The target was a DUF433 domain-containing protein from a Chloroflexota bacterium: MATSKTKLHDERLIAEHVEPKDFRAGGRADARTSGGVPIWALIGHLRVVEGGVDEVASAYDLPREEVEAALAYYRRNKAYIDARLLLNSD

The starting binder was a nanobody of 122 residues: QVQLVESGGGLVQAGGSLRLSCAASGSTSGIFITGWYRQAPGKQRELVAVINDEGEKYYADSVEGRSTISSDNAKNTVYLQLSSLKPEDTAVYYCNALQSGSSPHRRLYKYWGQGTQVTVSS

Predicted structure:
């Protein structure tokens, strides 16, 4: 169960670092960080690395906070991101 | 390794219902999402519904309100209940799944079933 402090932190991360391109219906699965990387791509990479957030941030040349924002967004949109990841995985 | 086997397809009248099953066997630990896709003749494969390991669900617009995806973890089986079927729902329905591998083979593995035919007559 998330605390009020954790929820506020996640909301700040999403507000600062996650960008929808437009307001079209169904755009939640295609959200990206302000650095331009799709959330689903970061989540897929996070599932296969041992070094977690720091390793993914380094690999994509992104601030750590953008990868943390991807995780925060994922927690609220898990089904949408998982569906997008399933669609693009080989 | 994981094997996915679909069942429950068949011929049904418009307005009818079917329940499709996707049974997973083998080393199923680490599967975190299972989806249903369909492909009609001459069309691209399209996503129908998805369920993840927390029970969260996603439905394509074309089946929203007419389908229910669910899981029975004891049987390693995911179900897709289709209702109010239309001729446009005629397709081969496939399940697939993503599995997160554990060390030392840390990667995502994707599995597909063989498909089950759904035919909706007018």
């Amino acid at each position: 169960m998330a605390t009020s402090k954790t929820k506020l932190h996640d909301e700040r991360l999403i507000a600062e670092h996650v960008e929808p391109k437009d307001f079209r219906a169904g755009g939640r699965a295609d959200a990206r960080t302000s650095g331009g990387v799709p959330i689903w791509a970061l989540i897929g990479h996070l599932r296969v690395v041992e070094g977690g957030v720091d390793e993914v941030a380094s690999a994509y040349d992104l601030p750590r906070e953008e990868v943390e924002a991807a995780l925060a967004y994922y927690r609220r949109n898990k089904a949408y991101i998982d569906a997008r990841l399933l669609l693009n995985s080989d | 390794q994981v094997q996915l086997v679909e069942s429950g397809g068949g011929l049904v009248q418009a307005g009818g219902s079917l329940r499709l099953s996707c049974a997973a066997s083998g080393s199923t630990s680490g599967i975190f999402i299972t989806g249903w896709y369909r492909q009609a003749p001459g069309k691209q494969r399209e996503l129908v519904a998805v369920i993840n390991d927390e029970g969260e669900k996603y439905y394509a617009d074309s089946v929203e309100g007419r389908s229910t995806i669910s899981s029975d973890n004891a049987k390693n089986t995911v179900y897709l209940q289709l209702s109010s079927l239309k001729p446009e729902d005629t397709a081969v329905y496939y399940c697939n799944a993503l599995q997160s591998g554990s060390s030392p083979h840390r990667r995502l593995y994707k599995y597909w079933g063989q498909g089950t035919q759904v035919t909706v007559s007018s």

Residues are numbered sequentially along each chain, without an antibody scheme. The site centred on a helical stretch of the target from Lys78 to Leu87, followed by the loop residues Ser89 and Asp90. A second patch included target Gly44, Arg47, Val48 and Glu50. The binder met the first region with all three CDR loops and part of its framework, and the second mainly with CDR3.

All structures and outcomes here were computed, not measured, and real binding may differ. Each variant was made from and compared with the best design so far, called the template.

The first change was Ser100Val in CDR3, where the serine had only grazed target Arg47. The prediction was that it probably left the binder holding the target more tightly, and this variant became the template. Val100 packed against Arg47, while binder Arg106 lost its contact with target Glu50. Arginine has a hydrocarbon stem beneath its charged tip, and valine may have covered it better than a small, polar serine could.

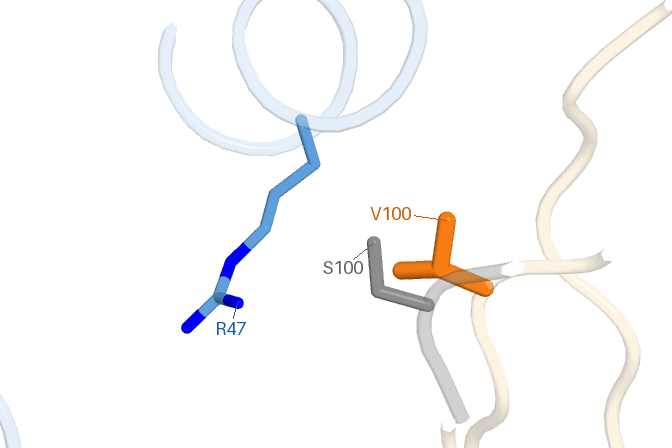
Ser100Val beside target Arg47, with the old side chain in gray, the new one in orange and the target in blue. In every panel, a dashed line is a polar contact in that particular model; the text counts only contacts that most of the models share.

Next came Glu54Asp/Ala97His/Lys110Ile. In CDR2, Glu54 had formed a salt bridge with target Lys78. In CDR3, Ala97 had brushed target Leu86, and Lys110 had hydrogen-bonded to the backbone of target Leu86 and Ser89. My reading of the prediction was that the set weakened binding, so the template stayed. Asp54 kept the salt bridge, His97 found no steady partner, and Ile110 touched Ser89 without the hydrogen bonds. Losing those bonds was a plausible cost, though no change was tested alone.

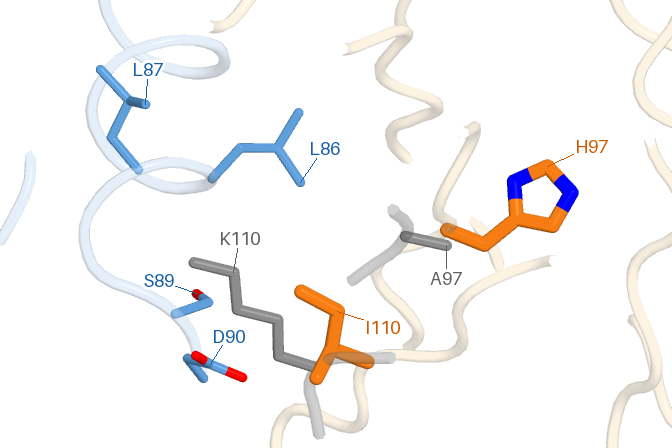
Lys110Ile and Ala97His with target Leu86, Leu87, Ser89 and Asp90.

Glu56Met replaced a CDR2 residue that had rested against target Lys78. The calculations indicated that it strongly disfavored complex formation, and it was discarded. The binder could not be placed reliably, leaving no new contacts to inspect. A side chain both long and nonpolar may have fitted poorly here.

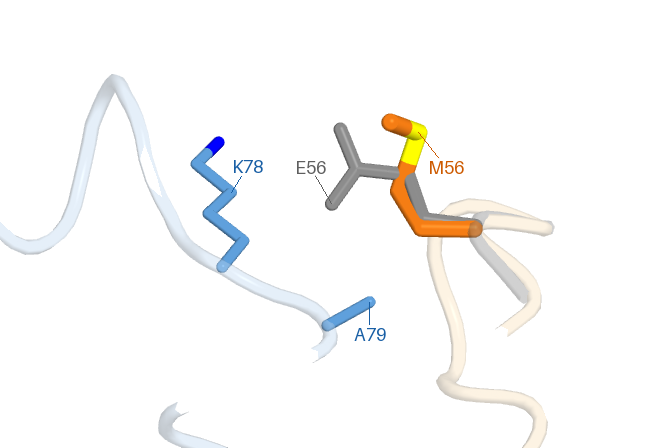
Glu56Met laid onto the template's pose, near target Lys78 and Ala79.

Leu108Val shortened a CDR3 side chain that had lain against target Gly44 and Val48. This variant was one to drop, predicted to bind far worse. No dependable arrangement of the complex emerged. Valine is hydrophobic too, but perhaps lacked the reach to meet the helix at a glycine, which offers no side chain.

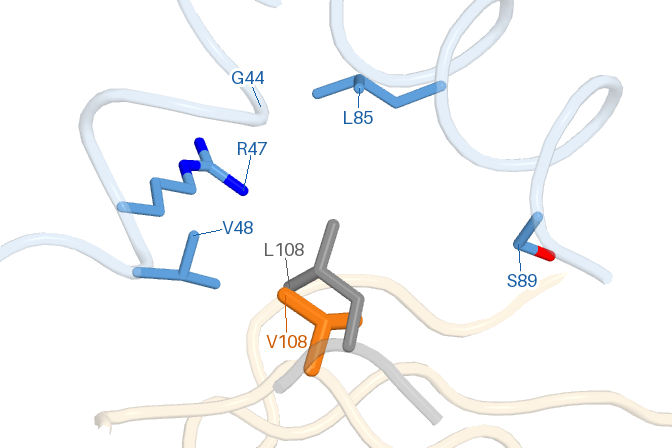
Leu108Val among target Gly44, Arg47, Val48, Leu85 and Ser89.

Lys110Leu exchanged the CDR3 lysine that had bonded to the backbone of target Leu86 and Ser89. Carrying it, the modelled complex appeared less stable than the template, so lysine stayed. Leu110 touched target Ser89 and Asp90 but made neither hydrogen bond, and binder Val100 and Leu108 lost contact with target Arg47 and Gly44, respectively. Backbone carbonyls at the end of a helix often lack partners, which could explain a preference for lysine's amino group over a hydrocarbon.

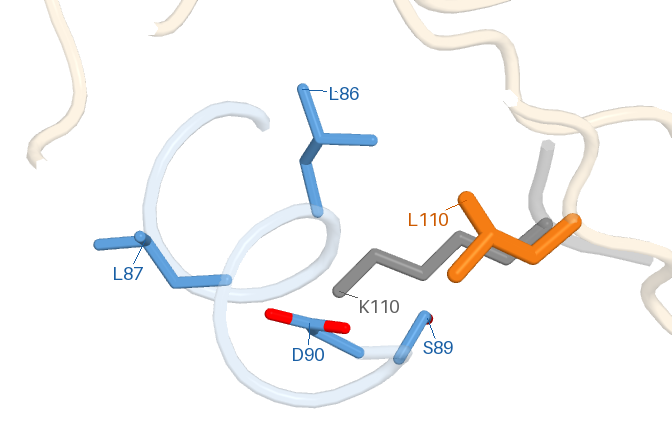
Lys110Leu with target Leu86, Leu87, Ser89 and Asp90.

Ser103Asn altered a CDR3 residue in marginal contact with target Glu50. By prediction, the binder probably held the target about as tightly, and the template was retained. Asn103 hydrogen-bonded to Glu50, and binder Val50 gained contact with target Leu86. A new hydrogen bond can merely replace one to water, which may be why this one brought no clear benefit.

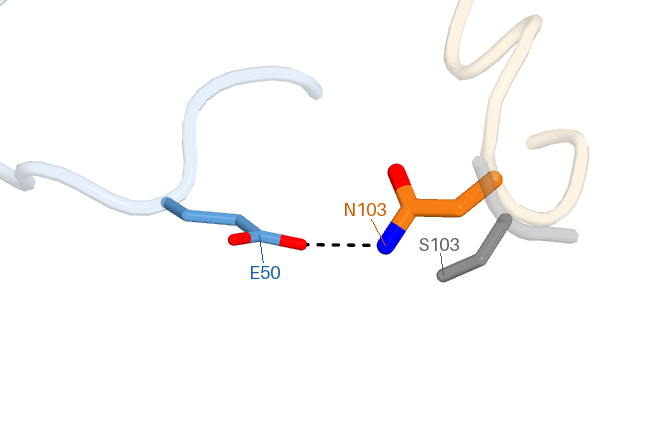
Ser103Asn beside target Glu50.

Leu98Tyr changed a CDR3 residue nestled against target Leu85, Leu86 and Ser89. My expectation from the model was that it greatly weakened binding, and it was not kept. The binder's position became uncertain. Tyrosine's rigid ring and hydroxyl may have been too bulky for a spot that accommodated leucine.

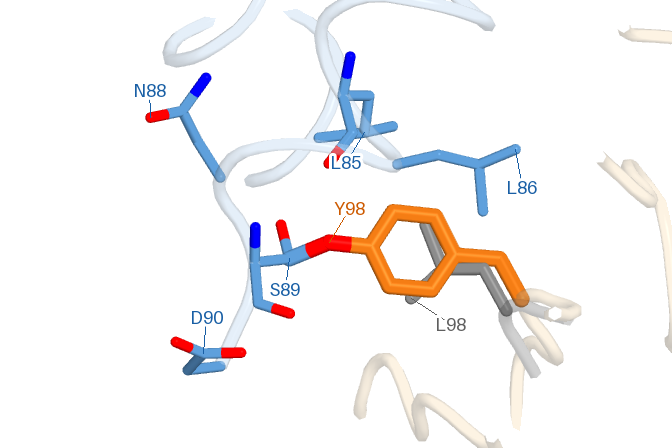
Leu98Tyr with target Leu85, Leu86, Asn88, Ser89 and Asp90.

Val50Ile/Glu56Leu/Arg106Gln spanned two loops. In CDR2, Val50 had touched target Ala83, and Glu56 target Lys78. In CDR3, Arg106 had hydrogen-bonded to the backbone of target Arg47 and leaned on Val48 next to it. The calculations indicated that the combination strongly disfavored the complex, and it was set aside. Without a trustworthy structure, crowding in CDR2 could not be told apart from loss of the arginine's contacts.

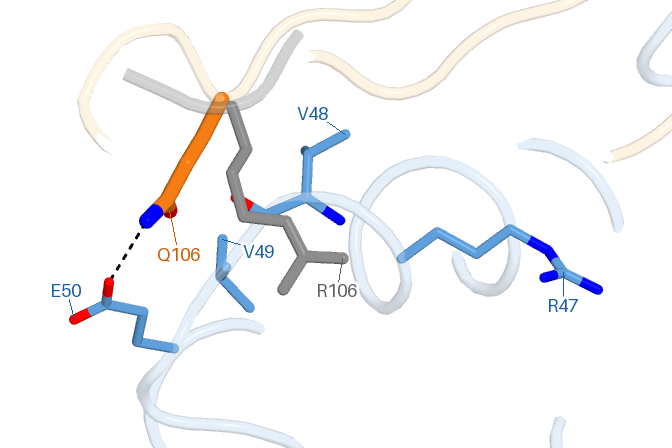
Arg106Gln near target Arg47, Val48, Val49 and Glu50.

Asp53Asn/Asn96Ser/Ser102Pro followed. Asp53 in CDR2 had skimmed target Arg47, while in CDR3 Asn96 had packed against target Leu86 and Ser102 had no regular partner. This variant was a keeper, predicted to bind better, and all three changes joined Val100 in the template. Asn53 and Pro102 made no lasting target contact and Ser96 scarcely reached Leu86, but binder Ile33 gained contact with target Leu85, and framework Leu47 with target Ala83. The benefit may have been indirect, through a smaller residue letting the surfaces settle or proline stiffening the loop, but no single change could be credited.

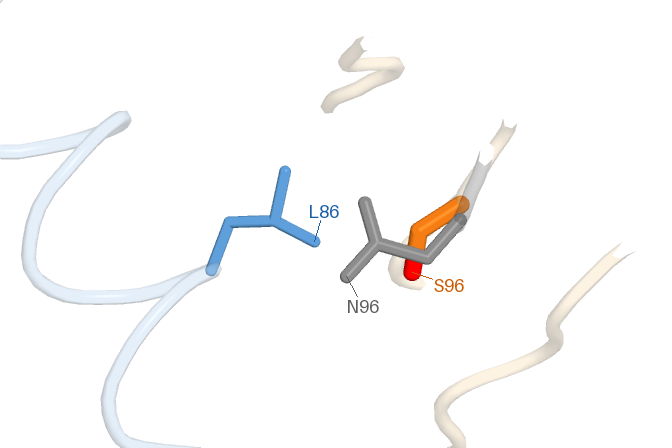
Asn96Ser beside target Leu86.

Leu108His replaced the CDR3 leucine, which in this template had touched target Val48. With histidine, the computed complex appeared less stable, so leucine remained. His108 hydrogen-bonded to the backbone of target Gly44 and packed against Gly44, Val48 and Leu85. These richer contacts did not explain the result, although partly burying a polar ring may have cost more than it returned.

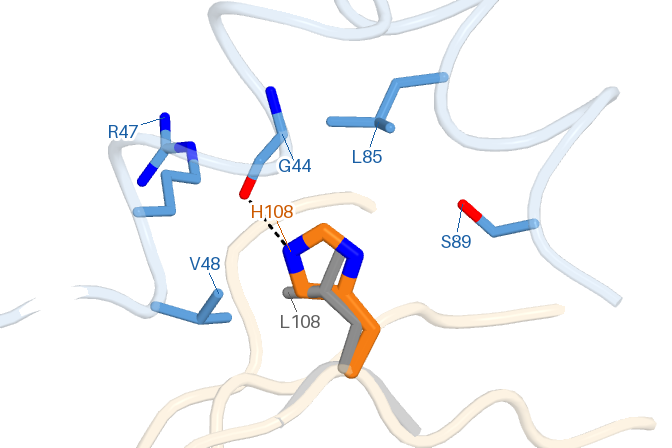
Leu108His among target Gly44, Arg47, Val48, Leu85 and Ser89.

Ile33Ala/Glu54Val/Lys57Trp involved CDR1 and CDR2. Binder Ile33 had sat against target Asp82, Leu85 and Leu86, Glu54 had paired with the charge of target Lys78, and Lys57 had grazed target Ala79. On the model's evidence, the set probably left the binder holding far less tightly, and it was dropped. No reliable binding mode was found. Lost packing, a lost salt bridge or tryptophan's bulk could each have contributed.

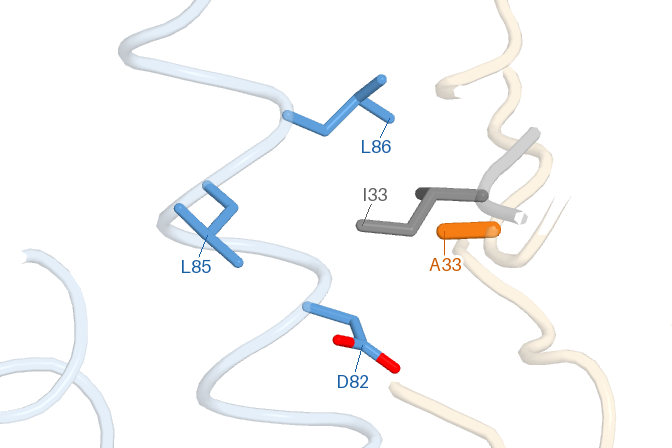
Ile33Ala with target Asp82, Leu85 and Leu86.

Ile33Phe changed only that CDR1 residue, which had faced target Asp82, Leu85 and Leu86. I took the prediction to mean much weaker binding, and isoleucine stayed. The model could not settle on a placement for the binder. Phenylalanine preserved the hydrophobic character, so its size or flat shape was the likelier problem against the helix.

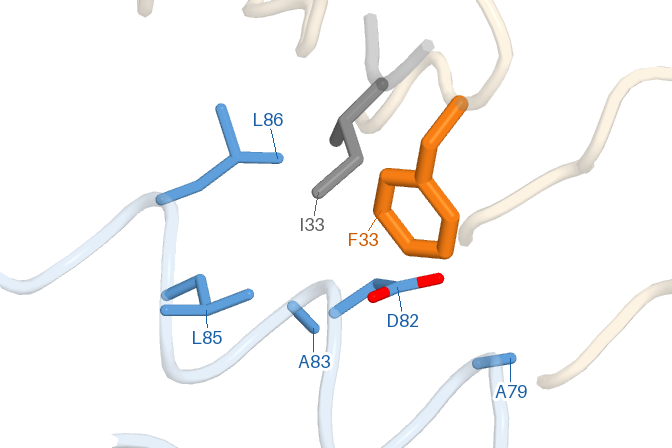
Ile33Phe with target Ala79, Asp82, Ala83, Leu85 and Leu86.

Glu56Val returned to the CDR2 glutamate, which by then lay against target Lys78 and Ala79. The calculations indicated that it favored complex formation, and it entered the template. Val56 kept both contacts, while packing was lost between binder Ile33 and target Leu85 and between binder Glu54 and target Lys78. The contacts alone did not account for the gain. Given how methionine had fared, the position seemed to suit a compact, branched side chain, with hydrophobicity alone being insufficient.

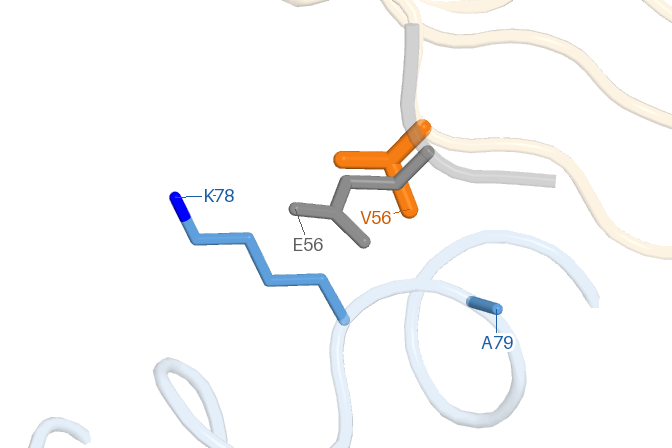
Glu56Val beside target Lys78 and Ala79.

The next variant was Tyr58Asp/Ser96Ala/Ser103Tyr. Tyr58 in CDR2 had covered target Ala79, Tyr80 and Ala83. In CDR3, Ser96 had lightly touched target Leu86, and Ser103 had by then formed a hydrogen bond to target Glu50. This was one to drop, expected to bind far worse. It gave no credible structure of the complex. Putting a small, charged residue on a largely nonpolar patch was a possible cause, inseparable from the other changes.

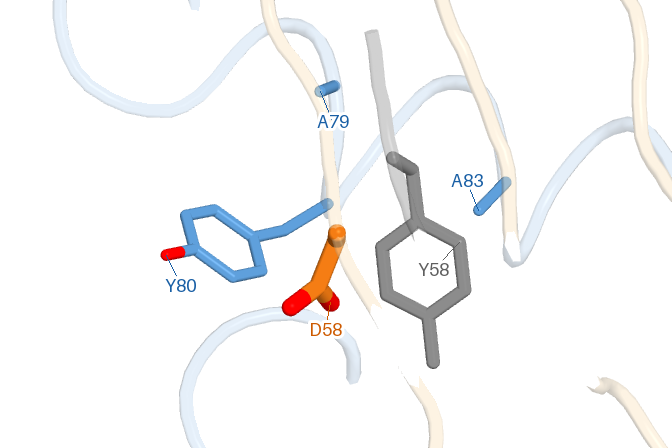
Tyr58Asp with target Ala79, Tyr80 and Ala83.

Leu98Phe revisited the CDR3 contact with target Leu85, Leu86 and Ser89. Carrying it, the predicted complex appeared far less stable than the template, which was retained. The binder again had no well-defined position. Since phenylalanine lacks tyrosine's hydroxyl, the two results suggested that the ring itself fitted poorly.

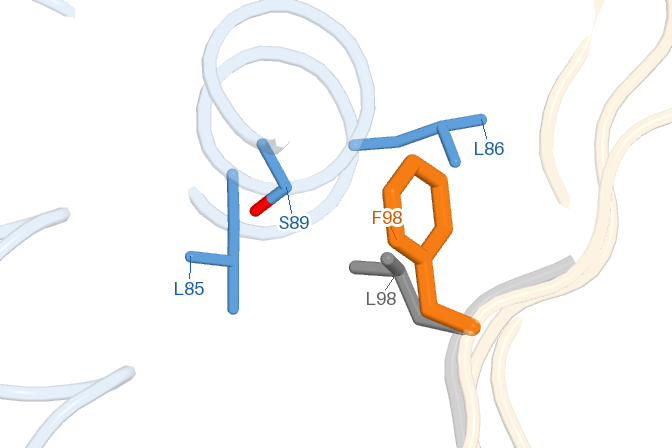
Leu98Phe laid onto the template's pose, with target Leu85, Leu86 and Ser89.

Leu98Ile offered those same three target residues a side chain of leucine's size with different branching. In the model it probably left the binder attached far less tightly, and it was not carried forward. Ile98 kept target Leu86 and Ser89 but lost Leu85. Elsewhere, binder Ile33 regained target Leu85, Val50 reached target Leu86, and framework Tyr37 hydrogen-bonded to that residue's backbone. These additions evidently did not compensate, suggesting that leucine's exact shape mattered.

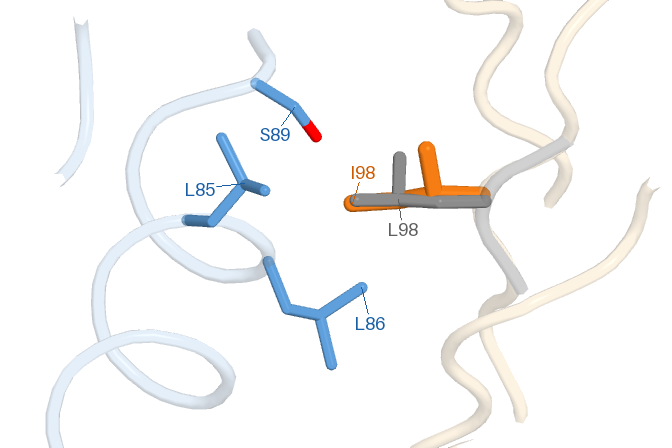
Leu98Ile with target Leu85, Leu86 and Ser89.

Val50Leu/Tyr58Asp/Arg106His altered two CDR2 residues that had together covered target Ala79, Tyr80 and Ala83, along with the CDR3 arginine that had engaged target Arg47 and Val48. My reading of the calculation was that binding weakened greatly, and the template stood. The complex was too uncertain to yield contacts. Tyr58Asp had now appeared in two much poorer variants, which cast suspicion on it without isolating it.

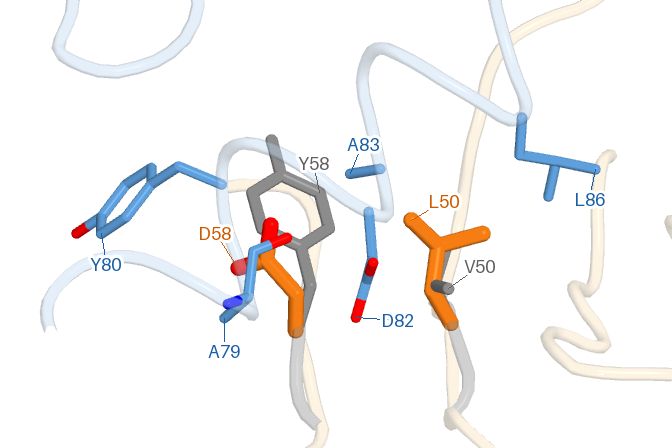
Tyr58Asp and Val50Leu laid onto the template's pose, with target Ala79, Tyr80, Asp82, Ala83 and Leu86.

The best design carried Asp53Asn/Glu56Val/Asn96Ser/Ser100Val/Ser102Pro, had a confidently modelled interface, and was predicted to bind far better than the starting nanobody. Its sequence was: QVQLVESGGGLVQAGGSLRLSCAASGSTSGIFITGWYRQAPGKQRELVAVINNEGVKYYADSVEGRSTISSDNAKNTVYLQLSSLKPEDTAVYYCSALQVGPSPHRRLYKYWGQGTQVTVSS

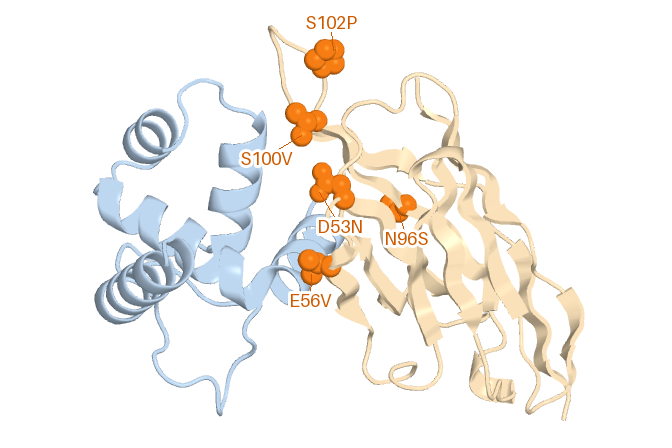
The final complex, with the target in pale blue, the binder in pale orange and the changed side chains as orange spheres.

Overall, the predictions favored a closely fitted hydrophobic surface over target Ala79, Ala83 and Leu85 to Leu87, supplied by binder Phe32, Ile33, Tyr37, Leu47, Val50, Tyr58 and Leu98. They also favored compact valines at binder positions 56 and 100, against target Lys78 and Arg47, and leucine at 108 against target Val48. Among the polar contacts, binder Lys110 had the most direct support, bonding to the backbone at the helix end and, in the final design, pairing with target Asp90. That design also linked binder Asn52 to target Asp82, Glu54 to target Lys78, Ser103 to target Glu50 and Arg106 to the backbone of target Arg47, with asparagine serving about as well at 103.

The predictions disfavored aromatic rings or isoleucine at binder position 98, phenylalanine at 33, methionine at 56, valine or histidine at 108, and a nonpolar replacement at 110. Aspartate at 58 was suspect, though seen only in combination. Side chains whose shape matched the target's surface were favored over added bulk or a longer list of contacts.